Interviewer: What is the target?

Designer: A TetR/AcrR family transcriptional regulator from Neiella, possibly just one domain of it.

Interviewer: Here is its sequence: MLASTETILKAARQCFFQHGYTTSSIAMISRYADISRVTIHKQFGSKEQLFRAFLKHEHESQYSKLAGYITDYDCIWQQLEVMLLDWGRPLFEEITDKLVLSDLVRTASDHCQDIFDSHSAVITDFVVSALAEAEKKSQISFAQQSLTPREFAETLVVTAKAIFSISPLTDGKQAVLNNLAIYRAALSR

And here is the starting design, a 94-residue minibinder: SKEWEKAKKKFNEMVDEKVKGLSPEEAEKVRRKNDKMLRLQGNEIAASAIKLQIDRVAYILEQAKKNGADSEIIKSVEKSLNALIQQYEYLASQ

Computed backbone of the complex, before any changes:
Amino acid sequence: MLASTETILKAARQCFFQHGYTTSSIAMISRYADISRVTIHKQFGSKEQLFRAFLKHEHESQYSKLAGYITDYDCIWQQLEVMLLDWGRPLFEEITDKLVLSDLVRTASDHCQDIFDSHSAVITDFVVSALAEAEKKSQISFAQQSLTPREFAETLVVTAKAIFSISPLTDGKQAVLNNLAIYRAALSR
Amino acid sequence: SKEWEKAKKKFNEMVDEKVKGLSPEEAEKVRRKNDKMLRLQGNEIAASAIKLQIDRVAYILEQAKKNGADSEIIKSVEKSLNALIQQYEYLASQ
């Protein structure tokens, strides 16, 4: 990634989180980055393409943290909690205007579903691996469950995405924690 | 899904070819019929995906209840499950 590319994506992040997608413009992002509009257009194209690039970068930045969730925490439920809260942090803590949040969530849903699908696949594989290790350590057992570890992982990830999509309407952080508590209770025996 | 988007593109290409020899009025009728069929199929796919999630969440919730999960946490998650059921029923009724 070019140094100017990283600078532009950071500026786009700041601009989108402050103003939303609809109100933001390439001209505004150019001022945030102190980089010409021509350069931004050349590297990213349209505002939509820049938004997609920013969102892709945002989600993919979590991949380098996945190993850390495992090594830094021994308990499966703490590993999953930290992963989910890191994933949701922009929605829970960084985007403070609810109209901005609603605009961003709607735009991402309309234009970036492939990015969400790709990220979900990576996170699901991570959760499957984390559950397998936890079962090996006798922290959990799937012996008496009708769902496989993969089906459990898929459900956990899909419900997290659903919670994130309705975050403007609810306390998304608490909803994610409540759902995780249900998964913990389901596997406690 | 990627498979659904690919199927939609293929169907629209077939419709484009079919209407080339038709009058504008006849072409519009064929396009409207195709669009309606694609919307109905899309709703059916969406309903099936939501149904799968409802079933898995309901199973997990029932296991948590059996294991003595906190009643306030159960109520919170049941509220979310009911919203999914309502969405499923809406799509299934289209």

Where does it sit?

Designer: Its second and third helices lie against a mostly helical surface, including the target's E151 to V158 and N178 to A186, plus a loop from Q145 to L147. All structures and binding changes here are computed, with none measured in a lab. Each mutant is compared with the template, the best design so far.

Interviewer: Is the I60L mutant a weaker or stronger partner for the target?

Designer: Apparently neither, in the prediction. On binder helix 2, I60 rests against the target's L147, F152, T155 and Y183. Leucine trades T155 for A186 and keeps the rest, so this largely hydrophobic patch seems to accept either shape. Isoleucine stays.

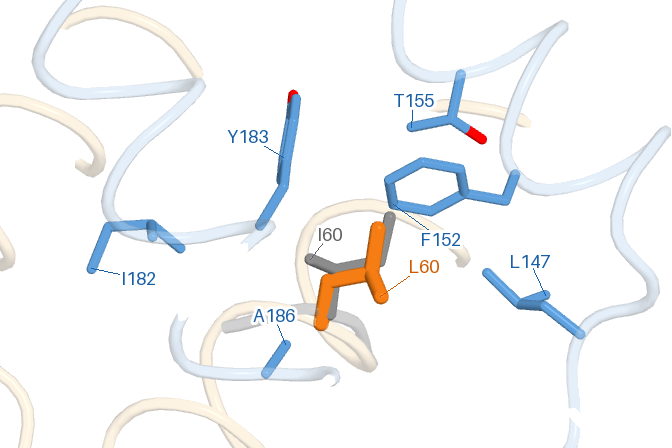
I60L near the target's L147, F152 and Y183, with the old side chain gray, the new one orange and target residues blue. In every panel, a dashed line is a polar contact in that particular model; the text goes by what most predictions agree on, which may be fewer bonds.

Interviewer: If Q63E+A64E were built, would it beat the template?

Designer: Probably not; it is predicted to fall short. On helix 2, residue 63 loses its contact with the target's A186. E64 keeps alanine's neighbors, I182, A185 and A186, and adds a salt bridge to the target's R189. That may not repay the cost of putting charge against nonpolar side chains, though either mutation could be responsible.

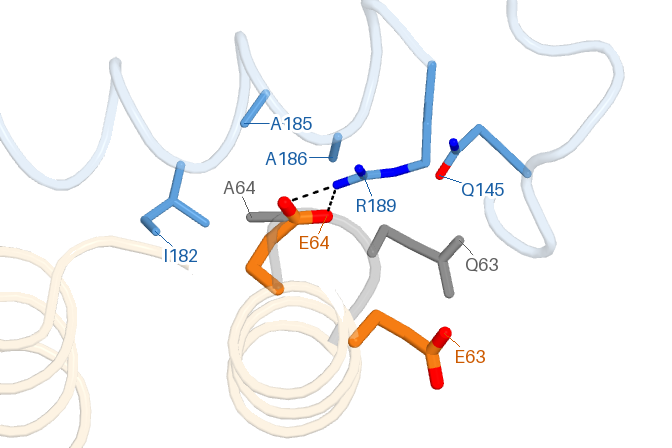
Q63E+A64E with the target's I182, A185, A186 and R189.

Interviewer: Does R56Y+I73N make the association less stable?

Designer: Yes, far less stable in the model, with no reliable placement of the binder. In the template, R56 on helix 2 forms salt bridges with the target's E151 and E154, while I73 on helix 3 leans on N178, A181 and I182. Tyrosine lacks the charge and asparagine the hydrophobic surface, so either loss could matter.

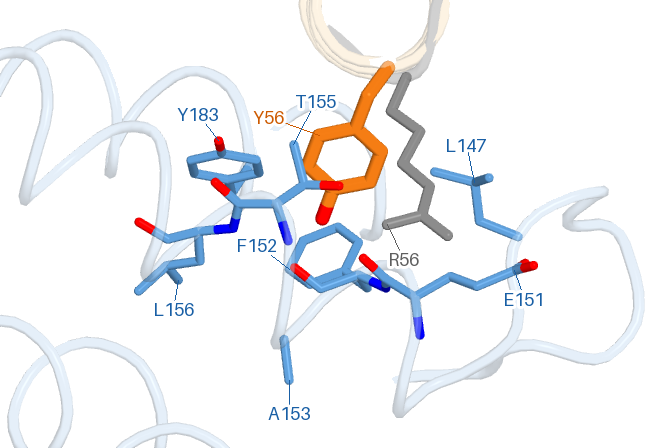
R56Y, laid onto the template's pose, near the target's L147, E151 and T155.

Interviewer: Explain what A64V+V77A does to binding.

Designer: It greatly impairs predicted binding, and the binder shifts. V64 loses the target's I182, while A77, on helix 3, keeps I182 but loses N179. Adding bulk at one spot and removing it at another may upset how the helices seat.

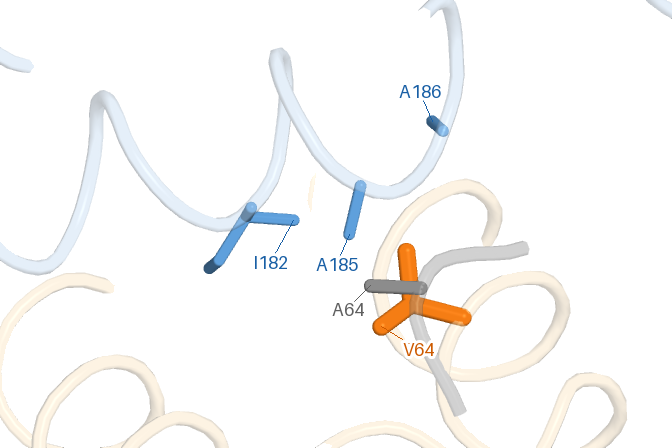
A64V beside the target's I182, A185 and A186.

Interviewer: Is Q63R a weaker or stronger partner?

Designer: Neither, by the computation. Arginine touches the target's A186 just as glutamine does, and its charge finds no steady partner. The template keeps glutamine.

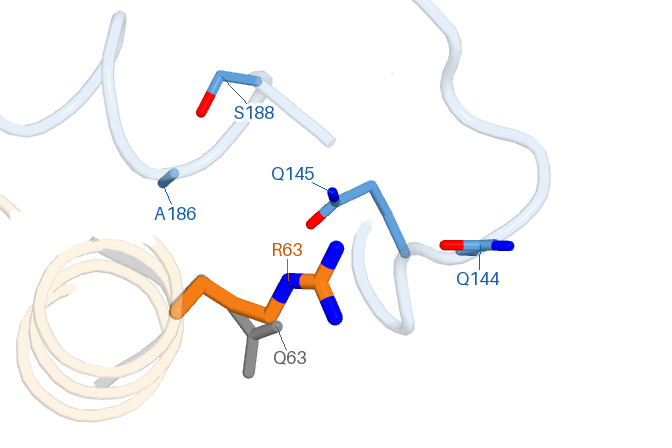
Q63R with the target's Q145, A186 and S188.

Interviewer: Assuming Q53M+A64E were made, would it outdo the template?

Designer: Probably not; it is expected to fall far short, and no convincing complex emerges. Methionine removes the amide of Q53, a helix 2 residue lying against the target's V158, and glutamate again brings charge to the I182 patch. Both mutants with E64 lose ground, but each carries a second mutation, so the blame is uncertain.

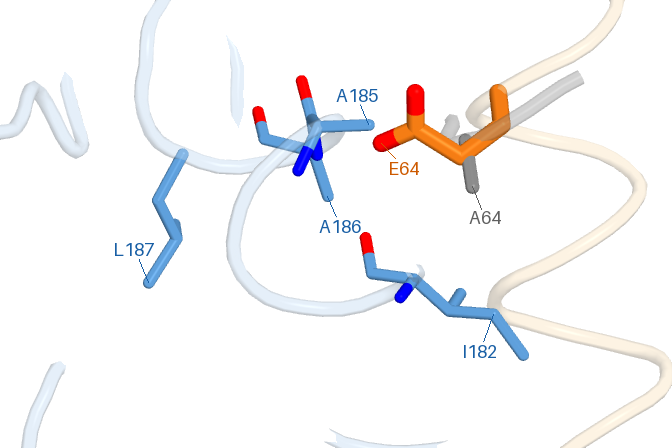
A64E near the target's I182, A185 and A186.

Interviewer: Would I73V+V77D destabilize the association?

Designer: Yes, severely, according to the model, which cannot settle on a binding position. Both template residues touch the target's I182 from helix 3. Valine shortens the reach at 73, and aspartate at 77 would put a charge beside a hydrophobic side chain. Either might be costly.

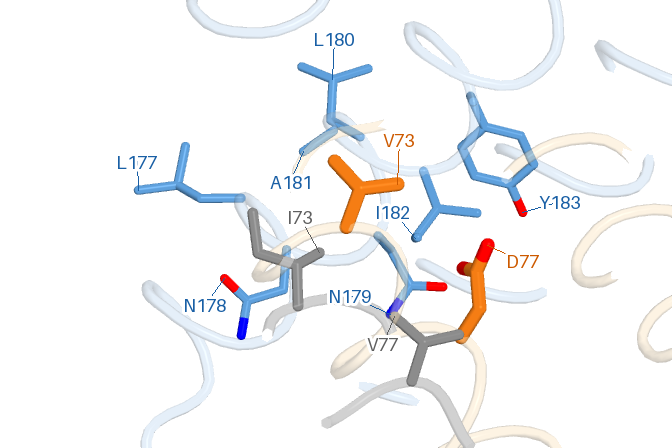
I73V+V77D, laid onto the template's pose, near the target's N178, N179 and I182.

Interviewer: What does K2H do to binding?

Designer: It leaves predicted binding essentially unchanged. Neither lysine nor histidine makes lasting target contact from the start of helix 1, so that is unsurprising. Lysine stays.

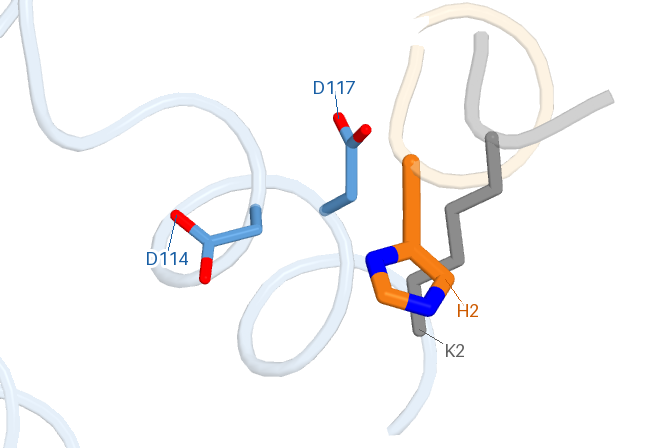
K2H with the target's D114 and D117.

Interviewer: Does A64L make a weaker or stronger partner?

Designer: Much weaker, the prediction suggests, with no trustworthy docked arrangement. This mutation isolates position 64, where alanine nestles against the target's I182, A185 and A186. Leucine is hydrophobic too, so size is the likely problem. That fits the valine and glutamate mutants: the helices seem to approach too closely for a larger side chain to sit comfortably.

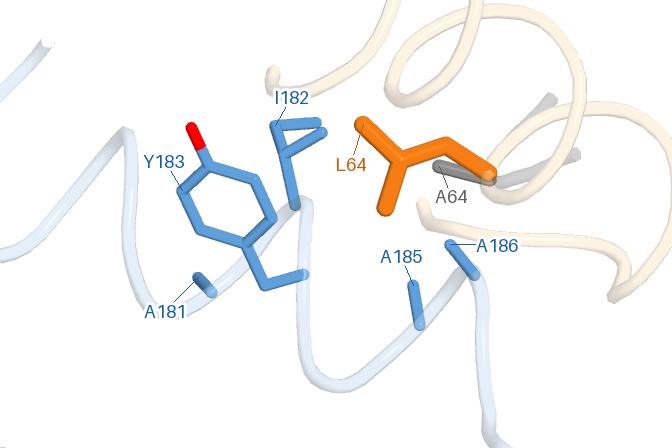
A64L, laid onto the template's pose, beside the target's I182, A185 and A186.

Interviewer: If someone built Y59R, would it beat the template?

Designer: Probably not; they are predicted to be even. From helix 2, Y59 lies along the target's loop, hydrogen bonding to Q145 and the backbone of S146. Arginine retains only the contact with L147. Those bonds may be worth little, perhaps because water can replace them. Tyrosine remains.

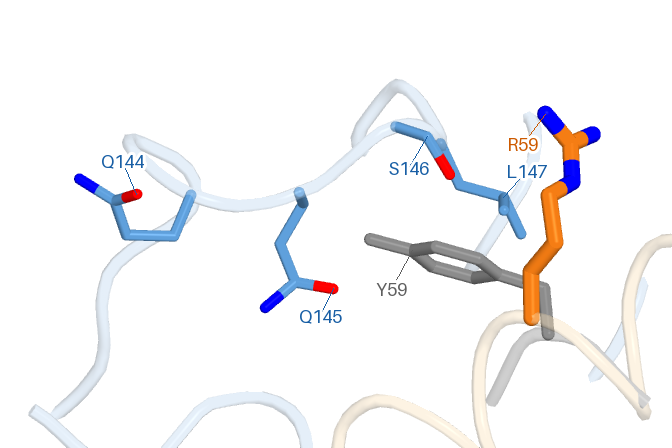
Y59R beside the target's Q145, S146 and L147.

Interviewer: Does V77N make the association less stable?

Designer: No, the modelled association becomes more stable. Valine simply rests against the target's N179 and I182. Asparagine keeps I182 while hydrogen bonding to N179 and the backbone of N178. The binder's Q53 also gains bonds to the target's T159 and T155 backbone. A neutral amide seems to suit this partly polar spot, offering hydrogen bond donors that alanine and aspartate side chains lack. This mutant becomes the template.

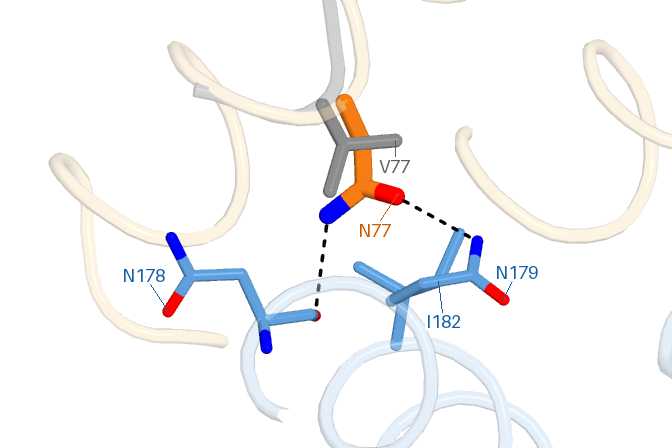
V77N with the target's N178, N179 and I182.

Interviewer: Explain what A69V does to binding.

Designer: Computed binding stays about the same. In the loop between binder helices 2 and 3, alanine only grazes the target's A185, and valine just brushes A185 and I182. It is probably too peripheral to add useful packing, and is not kept.

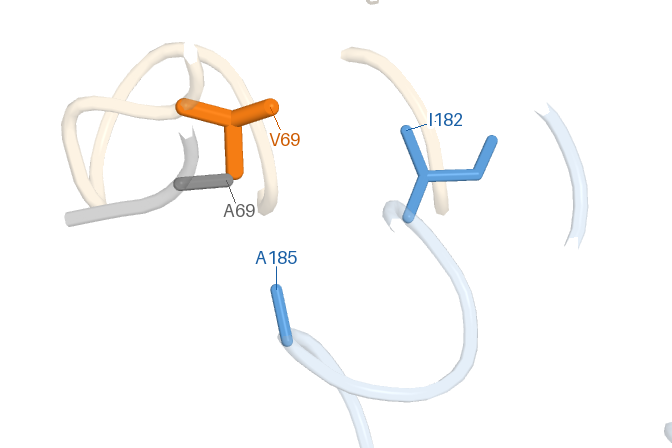
A69V near the target's I182 and A185.

Interviewer: Is D55P+A83I a weaker or stronger partner?

Designer: Stronger, it appears from the model. On helix 3, A83 has no steady target contact, whereas isoleucine reaches the target's A162 and I166, a natural hydrophobic match. Residue 55 makes no steady contact before or after, but proline can bend a helix. The binder shifts, its E5 and K8 forming hydrogen bonds to the target's S118, and its D35 to Q49. The two mutations' shares cannot be separated, and both enter the template.

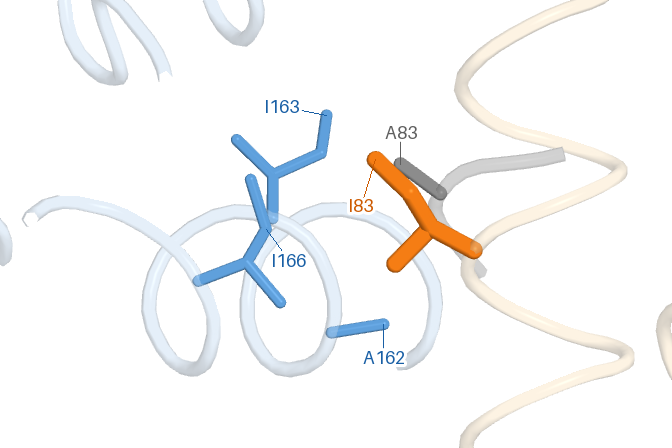
A83I near the target's A162, I163 and I166, with the old binder laid onto the new pose.

Interviewer: Assuming E28K+N67K were built, would it bind better than the template?

Designer: Probably not; the prediction has them level. On helix 2, residue 28 loses a faint contact with the target's S46 and Q49. N67 hydrogen bonds to the target's S188 and the backbones of A185 and A186, whereas lysine lies against A185 and bonds to the S188 backbone. Gains and losses may cancel, and the template stands.

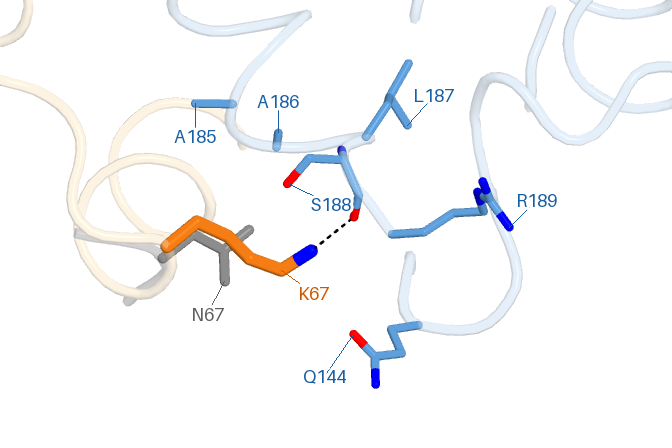
N67K with the target's A185, A186, S188 and R189.

Interviewer: Does V57L+N67K leave the association less stable?

Designer: No, it is predicted to become more stable. On helix 2, V57 only skims the target's T155 and T159, while the longer leucine settles against T155, plausibly filling a gap. K67 makes the same contacts as in the previous mutant. Neither mutation appears alone, so the gain belongs to the pair, and both are kept.

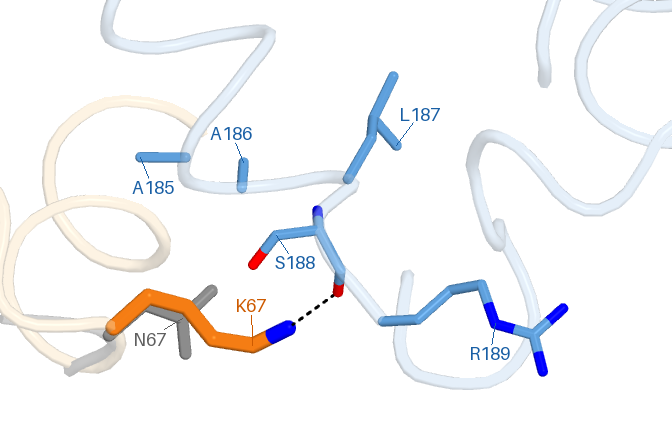
N67K beside the target's A185, S188 and R189.

Interviewer: Which design is best overall?

Designer: That last one, D55P+V57L+N67K+V77N+A83I relative to the start. Its modelled interface is confident, and it is predicted to bind far better than the starting design.

Its sequence is: SKEWEKAKKKFNEMVDEKVKGLSPEEAEKVRRKNDKMLRLQGNEIAASAIKLQIPRLAYILEQAKKKGADSEIIKSNEKSLNILIQQYEYLASQ

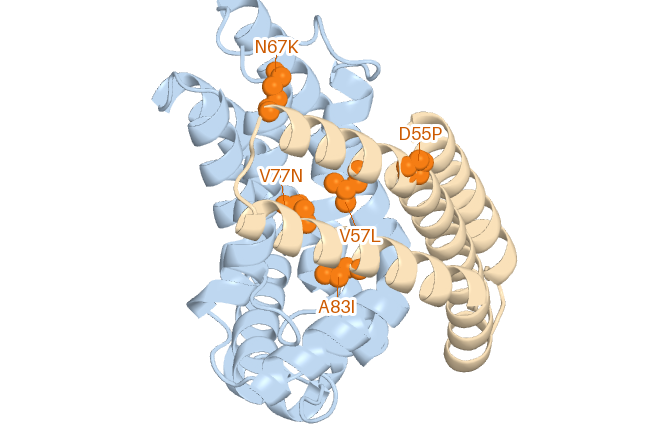
The final complex, with the target pale blue, the binder pale orange and side chains that differ from the start as orange spheres.

Interviewer: So what does this target want from a binder?

Designer: The predictions favor a close hydrophobic fit with well-matched polar groups around it. Binder position 60 takes isoleucine or leucine against the target's L147, F152 and Y183, and 64 favors little alanine against I182. Position 77 prefers a neutral amide that can bond to the target's N178 and N179.

With less certainty, since the evidence comes from paired mutations, they favor leucine at 57 against the target's T155 and isoleucine at 83 against A162 and I166, alongside the binder's P55 and K67. On similar evidence, keep R56 for the target's E151 and E154, Q53 for T155 and V158, and I73 for N178 and A181.

Binder positions 2, 59, 63 and 69 tolerate the single substitutions tried, without predicted gain. Above all, avoid bulk at 64, and be wary of acidic side chains next to the target's I182.